User: The target is a hemerythrin domain-containing protein from Gordonia jinghuaiqii: MPLLRDYTAEHERVVNFGGDAVRALDAGDLDRARDLAGRLADELRSHWRGEEDGLFAQLLDTEHDLFVEYIDPLVAEHRELGAFLASMDLADPADEDRFRDAVFALHLHIAKEEDALFPASVTTLDGDQWDAAIAAWHRAHPGEKMLETGI

The starting design is a 90-residue minibinder: SEAVEEFLKEIRKKLKEVLEKFLSGELDFEEVRKIVLEILYESRRERIENGFSDDDAWEILKEPSKLIMEVLKAEEEDEDDDDRRRRRRR

Computed backbone of the complex, before any changes:
Amino acid sequence: MPLLRDYTAEHERVVNFGGDAVRALDAGDLDRARDLAGRLADELRSHWRGEEDGLFAQLLDTEHDLFVEYIDPLVAEHRELGAFLASMDLADPADEDRFRDAVFALHLHIAKEEDALFPASVTTLDGDQWDAAIAAWHRAHPGEKMLETGI
Amino acid sequence: SEAVEEFLKEIRKKLKEVLEKFLSGELDFEEVRKIVLEILYESRRERIENGFSDDDAWEILKEPSKLIMEVLKAEEEDEDDDDRRRRRRR
């Protein structure tokens, strides 16, 4: 499925940035950890914009009552993680522990999307709605190309 | 948790039957989609009536989602085989 593969590739990149940041912390390399955490935050921002304006918006437009109870908590998790990444100080041991917890929580968040919400969207959306979600992906990723279409 | 486990048992049985009918050719993909939507709405009604937690709701949603992933895999494999052998049904 186009778009869902792009979202999944974005998930892989953010998991890798998070994991690499944790490994940098383990090695005592705080400058590298901060750089990787910054890249994590940047990638998540574009990714969440694409999801929220795309797939999530189409699901809520089509089957609001069915999906709102799944989507609202996911968006709340986006806001919580985004706020933490913007305010944290990795030199603070408490924030380092919270960051490690946040990287773990990100895996659980992604699993909800990949194992449950994304497949359920295939049964729910039609071609016009997929096209609208793809347009939102392009607005969130200006100048980038999708994996399967190259567009 | 006991109500959630009983509901999960019921929908797993339904979903197994749907998958078997899809693989046998009794159901096409559009028919599977409609059945899955019905199950999702039934799941929502049960969640409201039984007060399932958010975590329980995610566990319930995974079941039809596993079916859809299996159906999509089977569609890809059948398309590859048909391309090599030629169309047998039409």
């Amino acid at each position: 499925m186009p778009l869902l593969r792009d979202y999944t590739a974005e998930h892989e990149r953010v998991v890798n940035f998070g994991g690499d940041a944790v490994r940098a912390l383990d090695a005592g390399d705080l400058d590298r950890a901060r750089d990787l955490a910054g890249r994590l935050a940047d990638e998540l921002r574009s990714h969440w914009r694409g999801e929220e304006d795309g797939l999530f918006a189409q699901l809520l437009d089509t089957e609001h009552d069915l999906f709102v109870e799944y989507i609202d908590p996911l968006v709340a998790e986006h806001r919580e993680l985004g706020a933490f990444l913007a305010s944290m100080d990795l030199a603070d041991p408490a924030d380092e522990d919270r960051f490690r917890d946040a990287v773990f929580a990100l895996h659980l968040h992604i699993a909800k999307e990949e194992d449950a919400l994304f497949p359920a969207s295939v049964t729910t959306l039609d071609g016009d709605q997929w096209d609208a979600a793809i347009a939102a992906w392009h607005r969130a990723h200006p100048g980038e190309k999708m994996l399967e279409t190259g567009i | 948790s006991e109500a959630v486990e009983e509901f999960l048992k019921e929908i797993r049985k339904k979903l197994k039957e749907v998958l078997e009918k899809f693989l046998s050719g009794e159901l096409d993909f559009e028919e599977v989609r409609k059945i899955v939507l019905e199950i999702l709405y039934e799941s929502r009604r049960e969640r409201i009536e039984n007060g399932f937690s958010d975590d329980d709701a995610w566990e319930i949603l995974k079941e039809p989602s596993k079916l859809i992933m299996e159906v999509l895999k089977a569609e890809e494999e059948d398309e590859d085989d048909d391309d090599r052998r030629r169309r047998r049904r039409r």

How does it sit on the target?

Reply: Every structure and outcome here is computed by a predictive model, not measured. On binder helix 2, R33 and V36 meet target T123, L40 rests on L66, and Y41, R44 and R47 reach the acidic stretch of E63, D65 and E69. On helix 3, A57, W58 and L61 gather around target Y70, while S65, I68, M69 and L72 line the segment from A116 to T123. Each step is compared with the reference, the best design so far.

User: The first mutation is K66A, at a helix 3 lysine with no lasting target contact. What happens?

Reply: It scores below the reference and is dropped. Alanine makes no lasting contact either, and binder L37 now meets target E63. The contacts don't explain the loss.

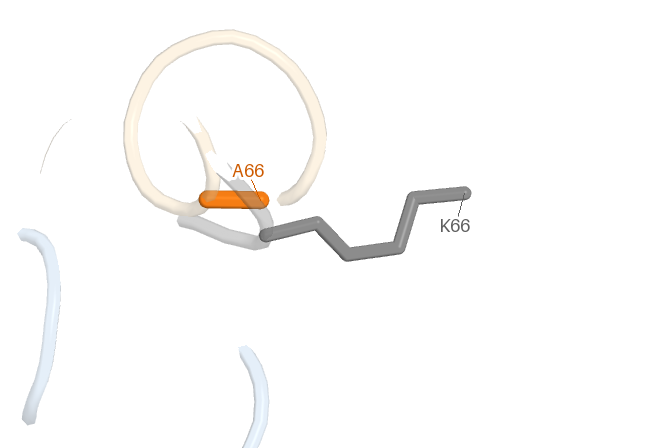
K66A has no target residue near enough to draw; close-ups show old side chains in gray, new ones in orange and target residues in blue. Only one of the repeated predictions is pictured each time, with dashes for its possible hydrogen bonds; the text follows the consensus of the predictions, so the two can differ.

User: What about L37D with S65D? L37 grazes target L66, T123 and T124, while S65 lies against A116 and P119, hydrogen-bonding to the A116 backbone.

Reply: Predicted affinity is far lower, and the binder cannot be placed reliably. Burying a charge is probably costly, but either aspartate could be responsible.

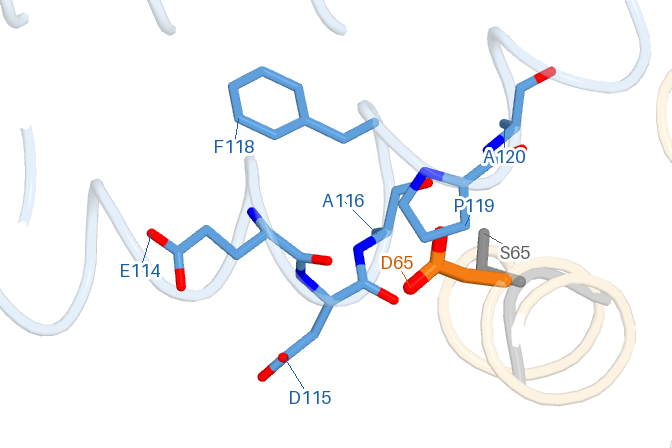
S65D, overlaid on the earlier pose, near target D115, A116, P119 and A120.

User: And M69D? The methionine rests on target P119.

Reply: This scores far below the reference, with no dependable pose. The proline ring likely needs a nonpolar partner.

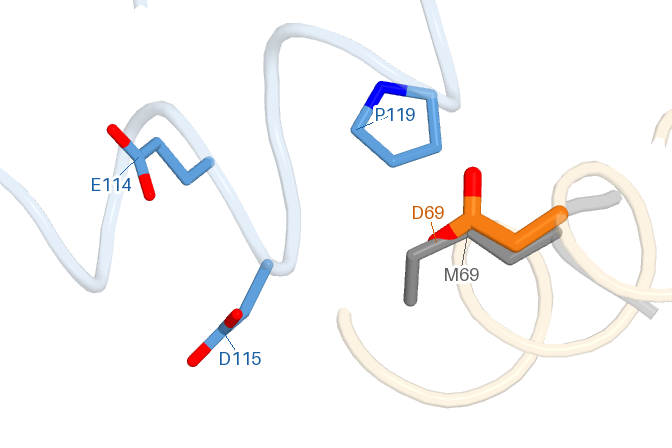
M69D, overlaid on the earlier pose, near target E114, D115 and P119.

User: L61 sits against target Y70 and A116. What does L61E do?

Reply: Predicted affinity is much lower, and the binder's placement becomes uncertain. Glutamate would presumably shed water to enter this hydrophobic patch and get little in return.

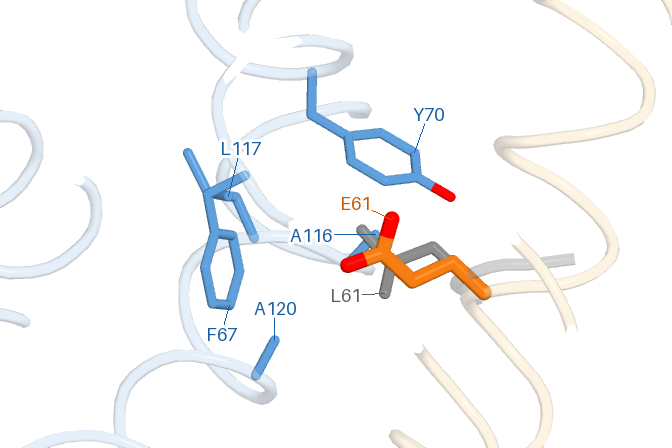
L61E among target Y70, A116, L117 and A120.

User: Next come F29L and L37Y, on helix 2. F29 brushes target V122, and L37 has its light contacts with L66, T123 and T124.

Reply: The pair scores far below the reference. L29 has no stable contact, Y37 hydrogen-bonds to target E63, and binder K62 meets D115. However, binder R33 loses its bond to L125, V36 leaves T123, and Y41 no longer leans on E63. Helix 2 may be unsettled by either mutation.

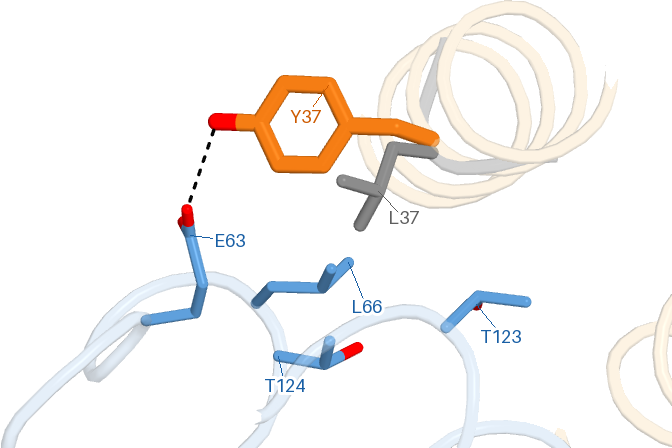
L37Y beside target E63, L66, T123 and T124.

User: What if L37Y comes with V36I instead? V36 touches target T123.

Reply: Predicted affinity is lower, so the starting design remains the reference. I36 keeps T123, Y37 again bonds to E63, and binder R47 gains a hydrogen bond to target Y70. Both losing pairs share Y37, which makes it suspect, though no step isolates it.

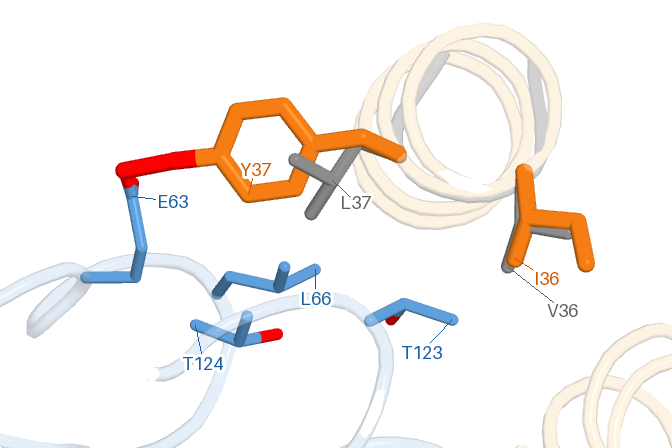
L37Y and V36I with target E63, L66, T123 and T124.

User: How about L40I, where the leucine lies against target L66?

Reply: It scores above the reference and is carried forward. I40 still touches L66, and binder L61 now reaches target A120. Binder R33 moves a backbone hydrogen bond from T123 to V122, while R44 and R47 lose packing against D65 and E69. Isoleucine branches closer to the backbone, which may seat the helices more snugly.

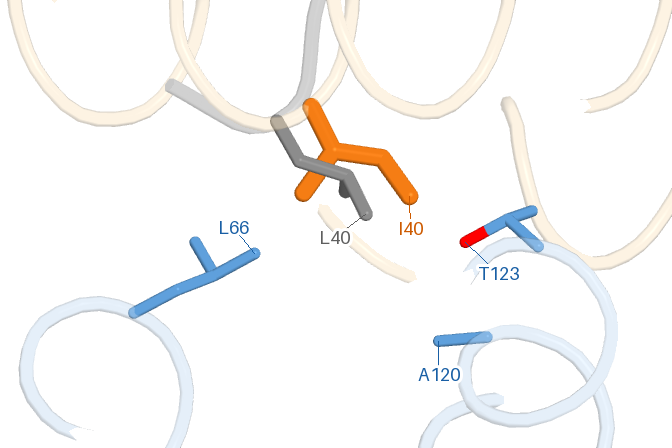
L40I near target L66, A120 and T123.

User: And I40Q, at that same contact with target L66?

Reply: Predicted affinity is far lower. Q40 still meets L66, and binder R33 switches back from V122 to T123. A polar amide is probably a poor match for the target's leucine.

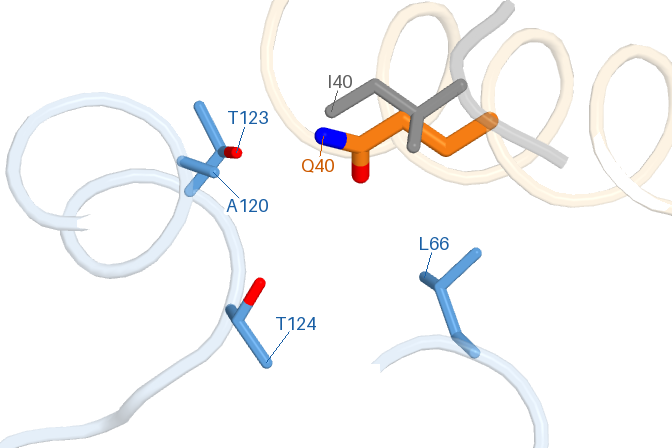
I40Q near target L66, A120, T123 and T124.

User: In the reference, A57 touches target Y70 and K62 touches D115. What do A57Y and K62H do together?

Reply: They score far below it, and no trustworthy pose emerges. Tyrosine may be too large for the alanine's space, but its effect can't be separated from the histidine's.

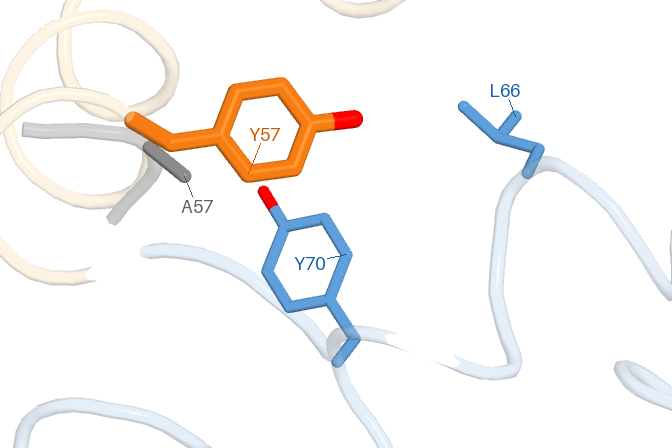
A57Y beside target L66 and Y70.

User: What does I40A do to the design, given that isoleucine's contact with target L66?

Reply: It leaves predicted affinity much lower. A40 still reaches L66, but binder L61 loses target A120. Alanine likely fills too little space, so size seems to matter here along with hydrophobicity.

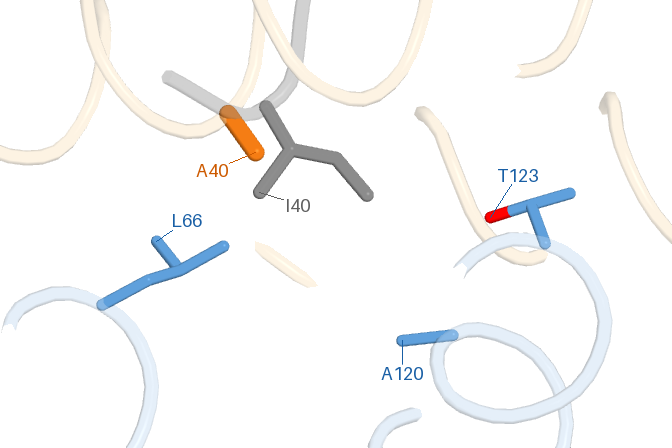
I40A near target L66, A120 and T123.

User: And K62Y alone, replacing the lysine against target D115?

Reply: That scores far below the reference. Y62 touches both D115 and A116, and binder R44 and R47 regain their packing, but L61 loses target A120. The ring may nudge helix 3 out of its seat.

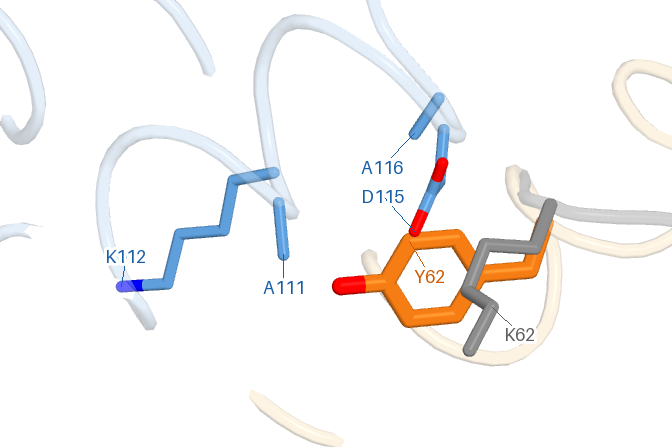
K62Y with target K112, D115 and A116.

User: L61 now contacts target Y70, A116 and A120. How does L61Y fare?

Reply: Predicted affinity is far lower, with no reliable placement. Taken with L61E, this suggests a site that tolerates neither charge nor extra bulk.

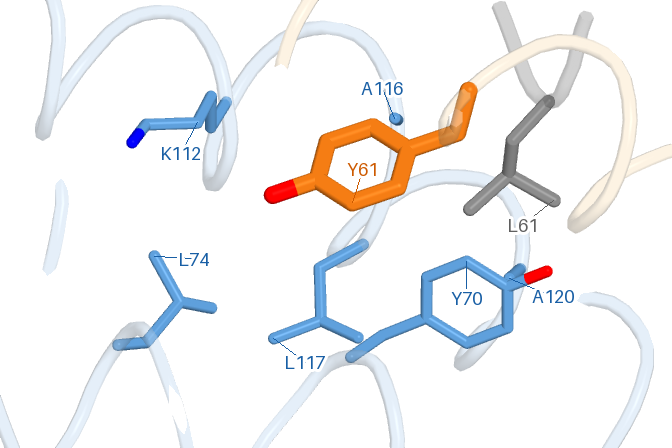
L61Y among target Y70, L74, A116 and A120.

User: The next step pairs I11L with Y41R. I11, on helix 1, has no regular target contact; Y41 touches target L66 and hydrogen-bonds to E63.

Reply: Predicted affinity is higher, and both mutations join the reference. R41 forms a salt bridge with E63 and gives up L66, while binder S65 adds a hydrogen bond to the A120 backbone. L11 stays off the interface, so charge pairing is the likelier cause, although neither mutation is tested alone.

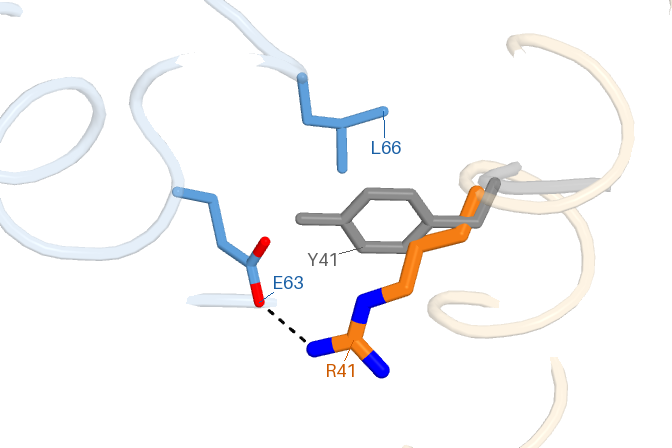
Y41R beside target E63 and L66.

User: What about R89W, in the binder's tail, which has no persistent target contact?

Reply: It scores about level with the reference and isn't kept. Tryptophan finds no partner either, which probably explains why.

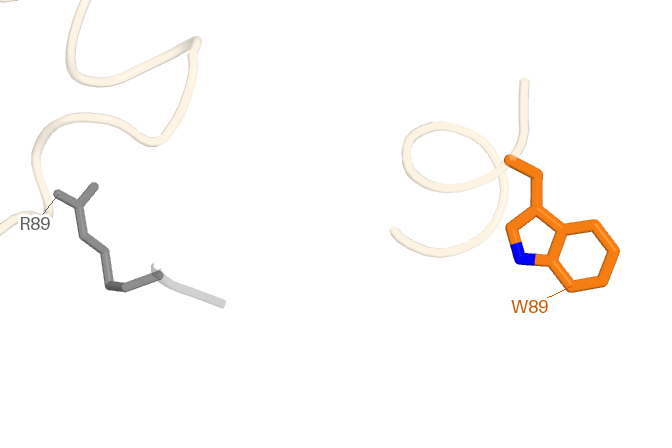
R89W, with the old binder overlaid on the new pose and no target residue near enough to draw.

User: R44 touches target D65 and L66, bonds to the D65 backbone and forms a salt bridge with E69. What does R44K do?

Reply: Predicted affinity is essentially unchanged, and the reference keeps R44. Lysine preserves the backbone bond, the L66 contact and the salt bridge, though binder A57 loses its hydrogen bond to target Y70. Either long, positive side chain seems to serve.

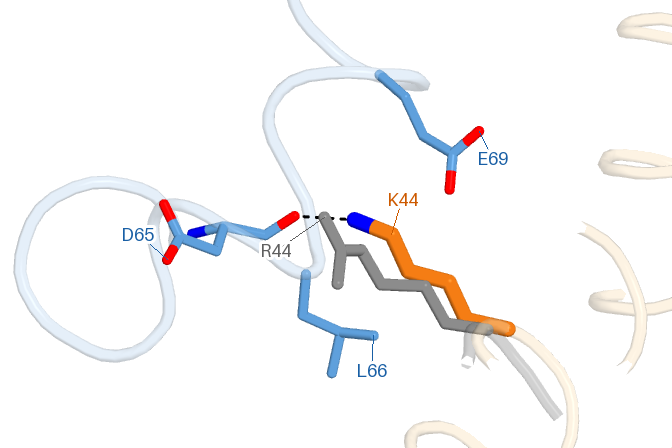
R44K with target D65, L66 and E69.

User: And R44G with R47H? Both arginines pair with target E69.

Reply: The variant scores below the reference. G44 only skims L66, and H47 has no stable contact. Losing the salt bridges is a plausible cause, and glycine may also weaken the helix, but each mutation's share is unknown.

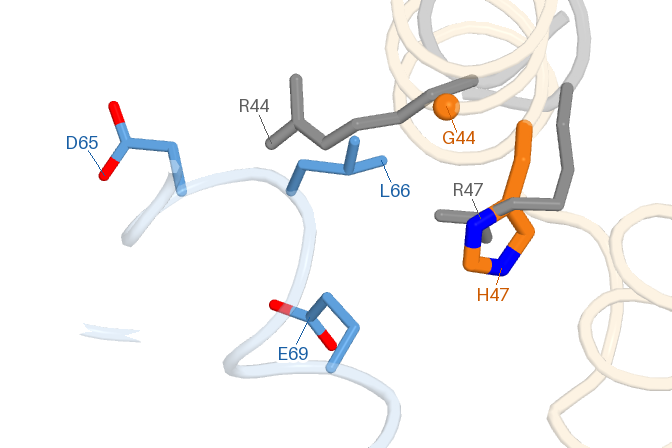
R44G and R47H with target D65, L66 and E69.

User: Which design is best overall?

Reply: The one carrying I11L, L40I and Y41R, which scores above the start and has a confidently predicted interface: SEAVEEFLKELRKKLKEVLEKFLSGELDFEEVRKIVLEIIRESRRERIENGFSDDDAWEILKEPSKLIMEVLKAEEEDEDDDDRRRRRRR

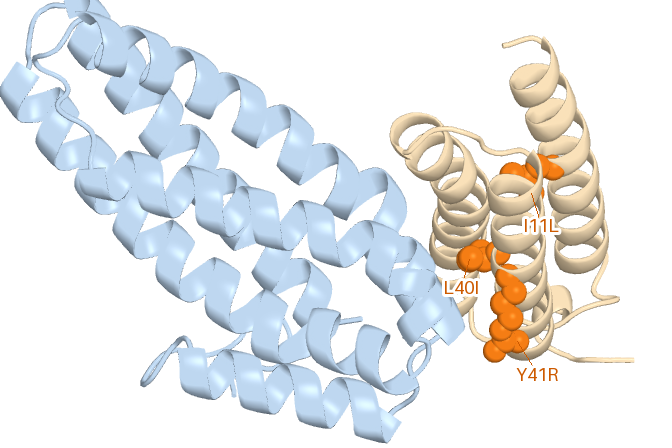
The final complex, with the target pale blue, the binder pale orange and the side chains changed by I11L, L40I and Y41R as orange spheres.

User: What does this target want from a binder?

Reply: The predictions favor a closely fitted nonpolar core with positive charges alongside. Isoleucine is the best residue tried at binder position 40, against target L66, and leucine at 61, against Y70, A116 and A120. M69 covers target P119, and the small A57 and S65 sit close enough to hydrogen-bond. Binder R33, W58, I68 and L72 also line the interface, though no step tests them.

Along the acidic stretch, the favored design sets R41 against target E63, and R47 plus arginine or lysine at 44 against E69. The predictions argue against acidic residues at 61 or 69, a small or polar residue at 40, and tyrosine at 61 or 62. Paired mutations also cast doubt on aspartate at 37 or 65, tyrosine at 37 or 57, and removing both positive partners of E69.